# Mutating an antibody Fv against phosphohistidine phosphatase

The target was phosphohistidine phosphatase from Pseudoalteromonas: MALPEKIVLFRHAEKMTGNNPHLTDKGVKRAKKLAVMLAPYKPTSLFSTRYYRTQQTITPLAEHTKLTVLPYNPRELPAFAETLRSLSGTIVVAGHSNTTPELIALLSGHVTHISETEFDKVFVLTPTKTPNTLHWQLDRLSSN

The starting Fv, numbered sequentially along each chain, was: VH: QVQLQESGAEVMKPGASVKISCKATGYTFTNLYIEWMKQRPGGGLEYIGEIYTPNGRAYYNEKFKGKATFTADTSSNTAYMQLSSLTSEDSAVYYCARYQNLQMYWGQGTTLTVSS VL: DIELTQSPATLSVTPGDSVSLSCRASQSVEDFLHWYQQKSHEPPRLLIKYTSDRVSGIPSRFSGSGSGTDFTLSINSVETEDFGMYFCGQDFSRPLTFGGGTKLEIK

Co-folded model of the target and the binder:
Amino acid sequence: MALPEKIVLFRHAEKMTGNNPHLTDKGVKRAKKLAVMLAPYKPTSLFSTRYYRTQQTITPLAEHTKLTVLPYNPRELPAFAETLRSLSGTIVVAGHSNTTPELIALLSGHVTHISETEFDKVFVLTPTKTPNTLHWQLDRLSSN
Amino acid sequence: QVQLQESGAEVMKPGASVKISCKATGYTFTNLYIEWMKQRPGGGLEYIGEIYTPNGRAYYNEKFKGKATFTADTSSNTAYMQLSSLTSEDSAVYYCARYQNLQMYWGQGTTLTVSS
Amino acid sequence: DIELTQSPATLSVTPGDSVSLSCRASQSVEDFLHWYQQKSHEPPRLLIKYTSDRVSGIPSRFSGSGSGTDFTLSINSVETEDFGMYFCGQDFSRPLTFGGGTKLEIK
């Protein structure tokens, strides 16, 4: 039965104002730091919502790993969690201050929070499966 | 850049089934959603659904549940759509498509004609 | 399902005219509204993504505007190659939906 080795989740980096904004210069620098930080995890799947800010946050990692960024619908997170649980390897997911904590809870039961002014939090879920249980370890990193 | 190549035109009788293929070619090809659309002559586009090719998970528009079935063969980078119990209402051009770089890229279309 | 309603169904114009095509959504799609051109026997061609972002290689006479539920595609000084069908489409929520189209034809 397939199960991810790790799931790495983070909110988009610093963004401009407006509707569907692009990243700021600071946000672009953070996206590049994420690529350096996460390349050693040897990701096998990359996911992002269809917003410019989330796509741009994961793009440097996509270029480094030569993986396609696949979209997910932030309004259909239970179905997406089922998809993630069916994959193998290391999965990286770019999201938003509200969808990233919700997805973590759907996958693992852990309660987390990201404020609107925080852009550096990186969450790593690692499964441990025993004959009777599936448990998810949550580790917290920072892209600062 | 990924390109999508669909199978050729089909002429089918009512009640038959048909399987349309959509082959993805390009740089690196392991993780794809393939979208499927229908366009009747002179009509608009209808979304049939999508398949995540690595694991075969599919979403079907309620209108097409029972009509369309998606499969994928990751070894050949090919997605398939089977249409069952064909009627004249199934006569249309069928497109496969995928997202890349915040854009949807379309195959060339497969024309299906269902006639007695 | 989010319904997209395009108007008018047909625009008959002379080259050089400027036109606006309307697309209305039954509920908000934010800016996840995209415009396509389709010529006979061809797949749709993306012109404008995310309401107003012109795709590389699309002439500057094409522009898009709007938000939420009301969207407009504008063509400033129509050229002969612009005649054909124009569709709006949304990918804000599944199922993806498309407008019925506006046919731009020569007067």

All structures and outcomes were computed rather than measured, each effect coming from a model's assessment of the predicted interface.

1. The first mutant combined heavy-chain L32R with light-chain S93D. L32 had grazed target L70, and S93 had grazed target N73 and R75. With both introduced, predicted binding became far looser, and the starting Fv remained the working design. The model could not place the mutant reliably, and neither mutation could be blamed individually.

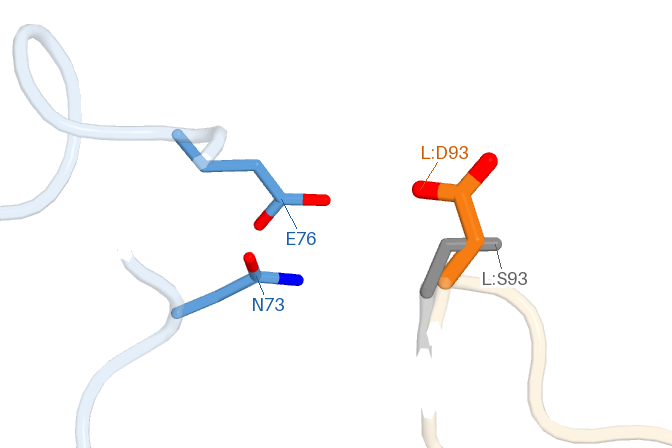
Light-chain S93D is overlaid on the earlier pose, with the old side chain gray, the new one orange and target N73 and E76 blue. Throughout, dashed lines are the polar contacts of just the one model drawn; the description keeps to bonds found in a majority of the models.

2. Heavy-chain Y99R was paired with light-chain F92Y. Y99 had rested against target R50, while F92 had lain against target R75 and made a backbone hydrogen bond to it. Next to the working design, this mutant was predicted to bind far worse. No dependable pose emerged. Repulsion between the new arginine and target R50 was plausible, but F92Y may also have contributed.

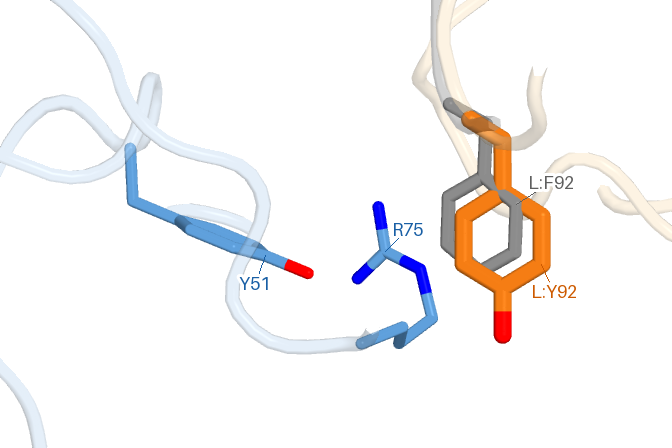
Light-chain F92Y is overlaid on the earlier pose beside target Y51 and R75.

3. Heavy-chain L32V and Y99W changed the residues beside target L70 and R50, respectively. Modelled binding improved greatly, and both mutations entered the working design. V32 still only brushed L70, whereas W99 reached target R50, Q55 and P71. Light-chain E30 gained packing against target Y51, and heavy-chain R57 lost it against target T83. The larger ring probably covered more surface, although this mutant alone could not apportion the credit.

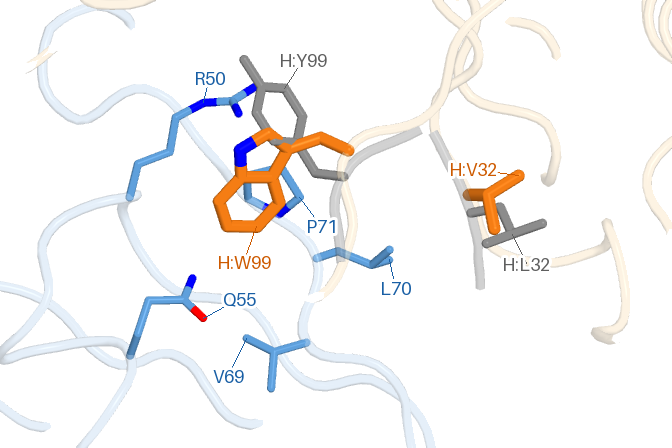
Heavy-chain Y99W and L32V are shown with target R50, Q55, V69, L70 and P71.

4. Heavy-chain W99Y restored tyrosine where tryptophan had touched target R50, Q55 and P71. The prediction was reduced binding, so W99 stayed. Tyrosine packed against R50 and hydrogen-bonded to it but lost the other two partners. With heavy-chain V32 held constant, this isolated a benefit of tryptophan, apparently its broader reach.

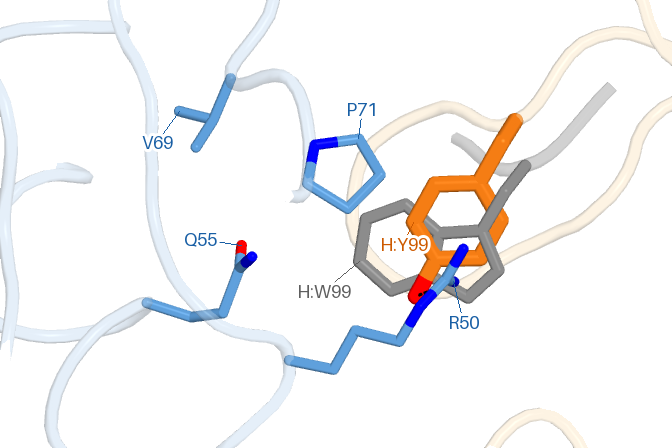
Heavy-chain W99Y is shown with target R50, Q55, V69 and P71.

5. Heavy-chain Y52F removed the hydroxyl from a CDR-H2 ring lying against target L70, T83 and L87. The computed effect was about neutral, and tyrosine was retained. Phenylalanine kept the same partners, suggesting that the ring did most of the work on this largely hydrophobic patch.

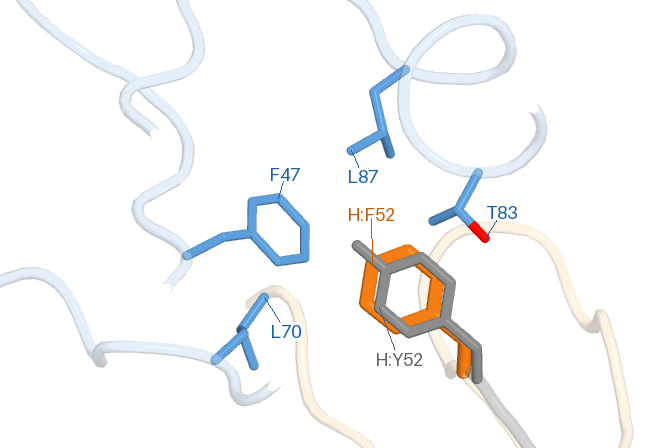
Heavy-chain Y52F appears among target F47, L70, T83 and L87.

6. Light-chain F92T put a small, branched residue in place of the CDR-L3 ring against target R75. With threonine introduced, predicted binding became far looser, and the mutation was discarded. The complex could not be modelled with confidence. A flat ring can stack against an arginine's charged group, and losing that interaction may have been the cause.

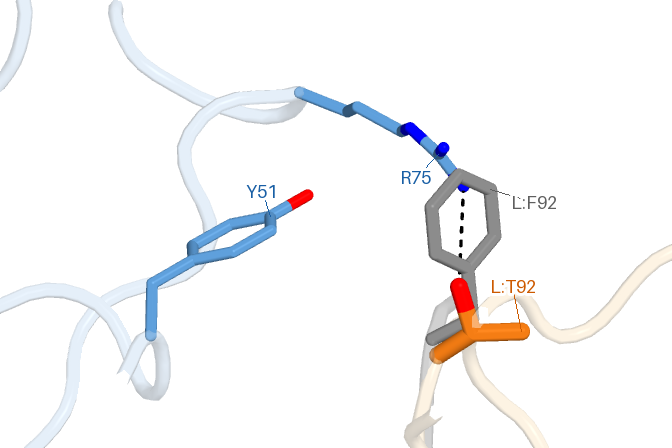
Light-chain F92T is shown with target Y51 and R75.

7. Light-chain F92R replaced the same ring beside target R75 with arginine. Next to the working design, the mutant was expected to bind worse, and it was set aside. Packing and the backbone hydrogen bond survived, but two positive charges now lay close together. The planar guanidinium group may have partly imitated the ring, at the cost of repulsion.

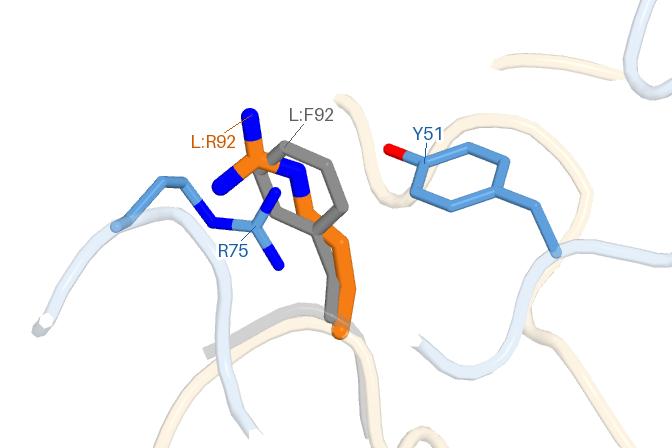
Light-chain F92R appears beside target Y51 and R75.

8. Light-chain K49V altered a framework residue that had only skimmed target Y52. Modelled binding deteriorated sharply, so lysine stayed. No reliable pose was found, and the faint original contact did not explain so large a loss. The lysine may have supported the neighboring binding loops.

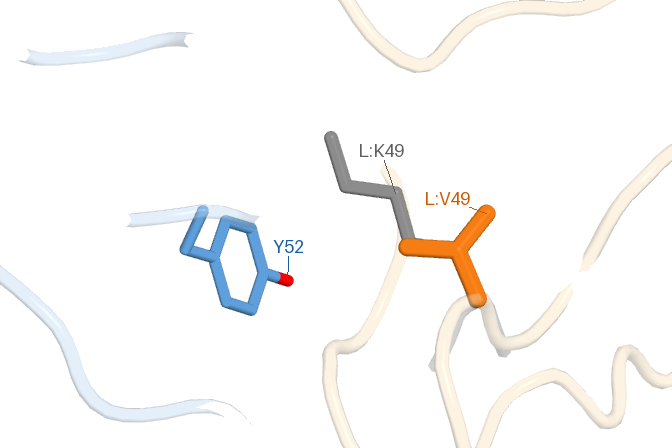
Light-chain K49V is overlaid on the earlier pose near target Y52.

9. Light-chain D31T changed a CDR-L1 aspartate that had packed against target N20 and hydrogen-bonded to it. The prediction was essentially unaltered binding, and aspartate was kept. Threonine preserved the packing without the hydrogen bond, which perhaps offered little advantage over bonding to water.

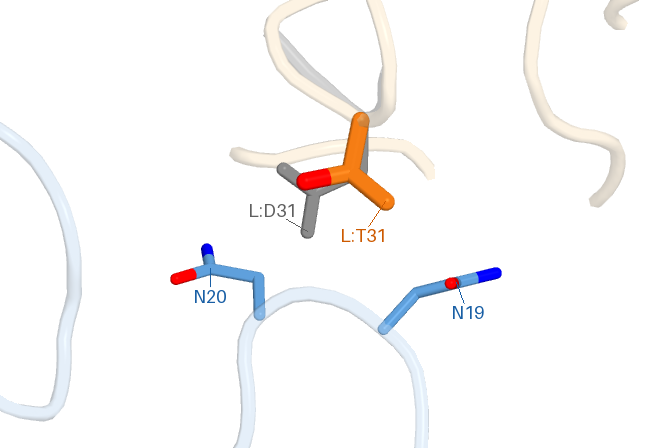
Light-chain D31T is shown with target N19 and N20.

10. Light-chain F92M exchanged the ring against target R75 for a flexible hydrophobic side chain. The computed effect was strongly unfavorable, and F92 remained. Methionine kept both the packing and the backbone hydrogen bond, and heavy-chain Y33 gained contact with target P71, so the contacts did not account for the loss. A flat shape seemed to matter more here than hydrophobicity alone.

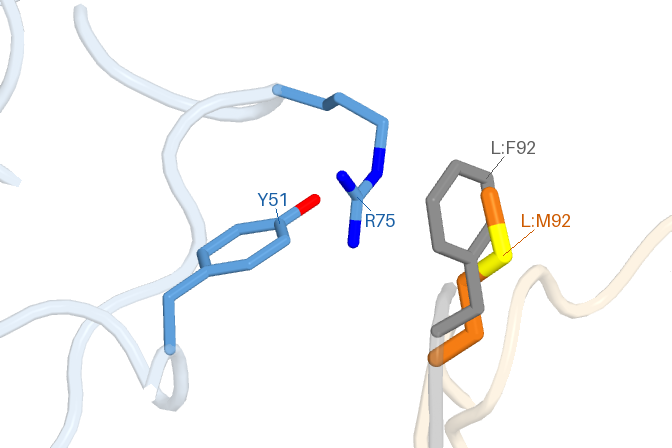
Light-chain F92M is drawn with target Y51 and R75.

11. Light-chain D31S shortened the residue that had touched and hydrogen-bonded to target N20. With serine introduced, predicted binding held roughly steady, and the working design was unchanged. Serine scarcely reached N20, which suggested that the packing, like the hydrogen bond, was dispensable.

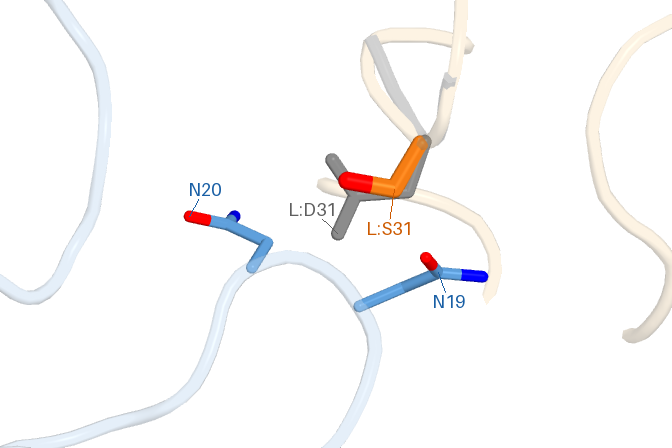
Light-chain D31S appears beside target N19 and N20.

12. Heavy-chain W99N substituted a small amide for the CDR-H3 indole spanning target R50, Q55 and P71. Next to the working design, this mutant was predicted to bind far worse and was dropped. Its placement on the target was uncertain. The order of tryptophan, then tyrosine, then asparagine was consistent with a need for broad aromatic surface.

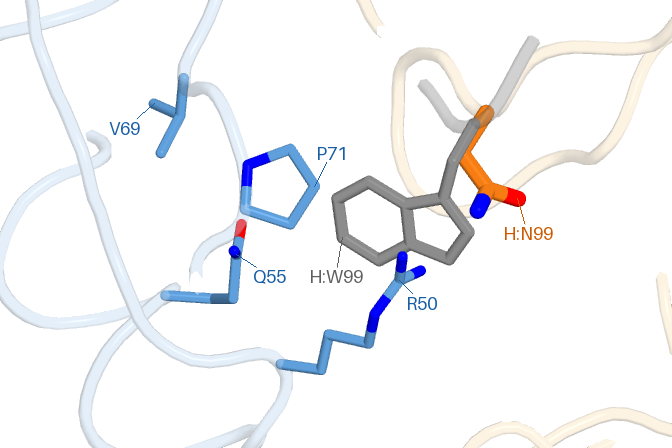
Heavy-chain W99N is overlaid on the earlier pose with target R50, Q55, V69 and P71.

13. Light-chain F92A cut the side chain against target R75 back to a methyl group. Modelled binding deteriorated greatly, and phenylalanine again stayed. The model settled on no trustworthy pose. Alanine could in principle make the same backbone hydrogen bond, so the missing ring was the likely cause.

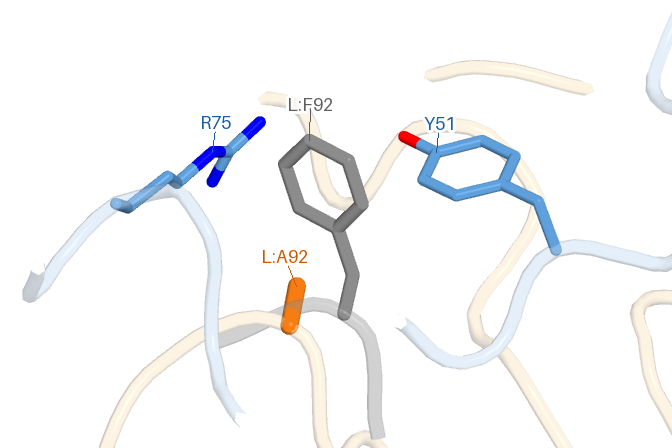
Light-chain F92A is shown with target Y51 and R75.

14. Heavy-chain P54V replaced a CDR-H2 proline that had made only glancing contact with target L87. The prediction was enhanced binding, and V54 joined the working design. Valine packed against L87, while heavy-chain Y52 gained contact with target F47 and heavy-chain E35 formed a salt bridge with target R50. A closer hydrophobic fit probably helped, perhaps along with release of proline's backbone constraint.

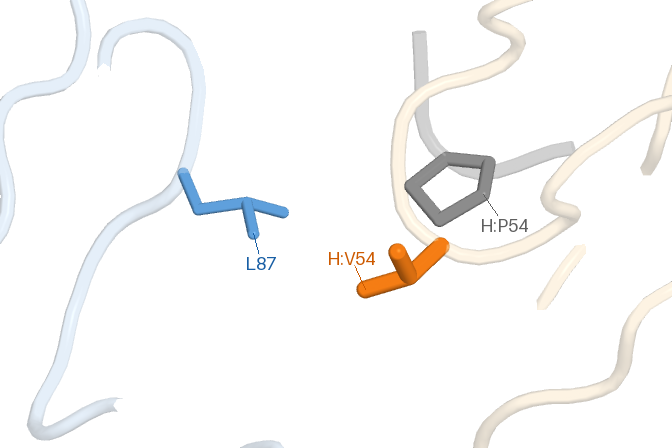
Heavy-chain P54V appears beside target L87.

15. Heavy-chain Y33N put a small polar residue in place of a CDR-H1 ring that by then rested against target P71. The computed effect was favorable, and N33 was carried forward. Asparagine still met P71, while heavy-chain Q100 lost its packing against target T68. These contacts did not explain the gain, though a smaller side chain may have eased crowding.

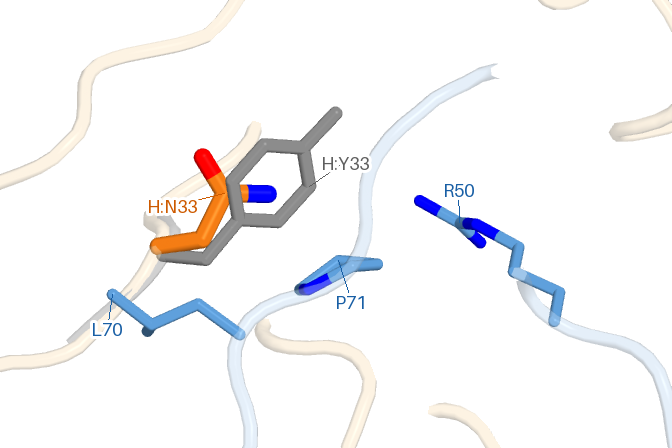
Heavy-chain Y33N is shown with target R50, L70 and P71.

16. Heavy-chain T30A changed a threonine that had packed against target L67 and hydrogen-bonded to both the backbone and side chain of target T68. With alanine introduced, predicted binding stayed about level, and threonine was retained. Alanine merely brushed T68, implying that the lost interactions had brought little net benefit.

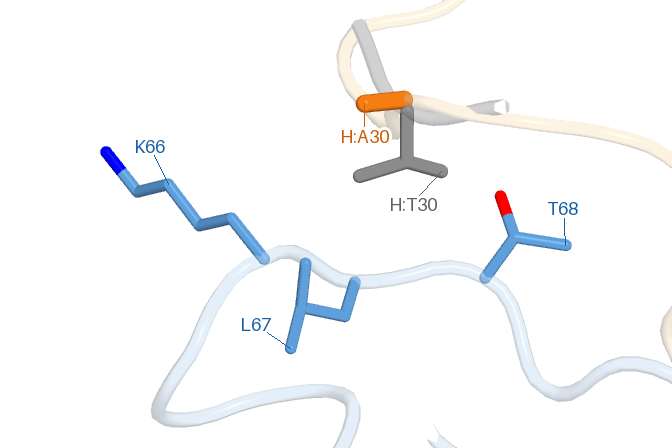
Heavy-chain T30A is drawn with target K66, L67 and T68.

17. Light-chain F32W enlarged a CDR-L1 ring seated against target R50 and Y51. Next to the working design, the mutant was expected to bind far worse, and it was not kept. Tryptophan touched and hydrogen-bonded to Y51 but left R50, and the pose shifted. Heavy-chain E35 lost its salt bridge to target R50, and heavy-chain W99 lost its packing against target Q55 and P71. The indole was probably too bulky for the original arrangement.

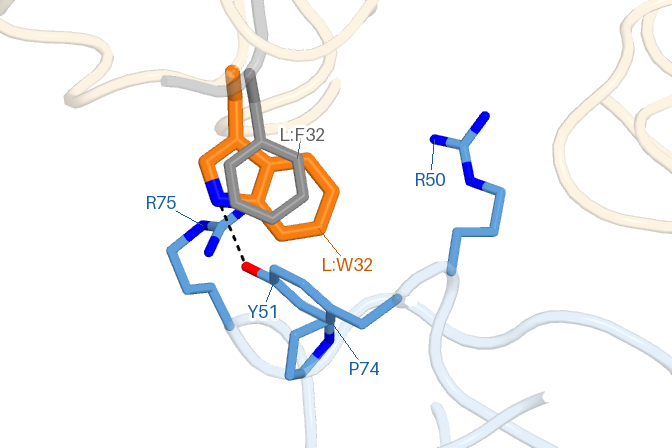
Light-chain F32W is shown with target R50, Y51, P74 and R75, with the old binder overlaid on the new pose.

The best design carried heavy-chain L32V, Y33N, P54V and Y99W, with the light chain unchanged. Its interface was modelled confidently, and it was predicted to bind far better than the starting Fv.

Its sequence was: VH: QVQLQESGAEVMKPGASVKISCKATGYTFTNVNIEWMKQRPGGGLEYIGEIYTVNGRAYYNEKFKGKATFTADTSSNTAYMQLSSLTSEDSAVYYCARWQNLQMYWGQGTTLTVSS VL: DIELTQSPATLSVTPGDSVSLSCRASQSVEDFLHWYQQKSHEPPRLLIKYTSDRVSGIPSRFSGSGSGTDFTLSINSVETEDFGMYFCGQDFSRPLTFGGGTKLEIK

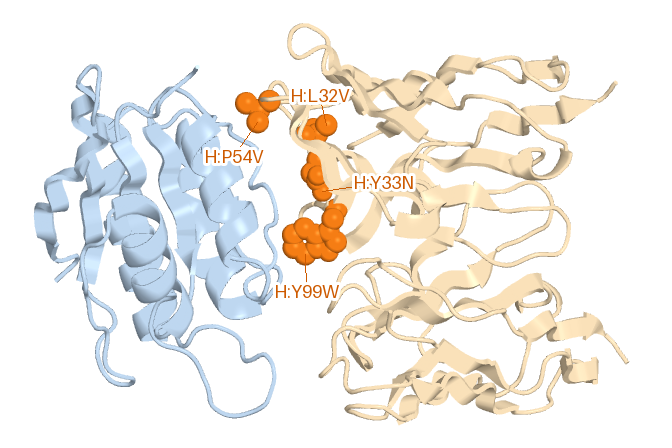
The final complex shows the target in pale blue, the binder in pale orange and the side chains that differ from the start as orange spheres.

Overall, the predictions favored well-fitted aromatic rings against the target's arginines: tryptophan at heavy-chain 99 across R50, Q55 and P71, phenylalanine at light-chain 32 against R50 and Y51, and phenylalanine at light-chain 92 against R75. In the final model, acidic heavy-chain E35 and light-chain D91 also paired with target R50. The target patch of F47, L70, T83 and L87 suited tyrosine or phenylalanine at heavy-chain 52 and valine at heavy-chain 54, while asparagine was preferred to tyrosine at heavy-chain 33. Hydrogen bonds from heavy-chain 30 and light-chain 31 appeared optional. The predictions disfavored shrinking heavy-chain W99, enlarging light-chain F32, giving up the ring of light-chain F92, or replacing light-chain K49 with valine.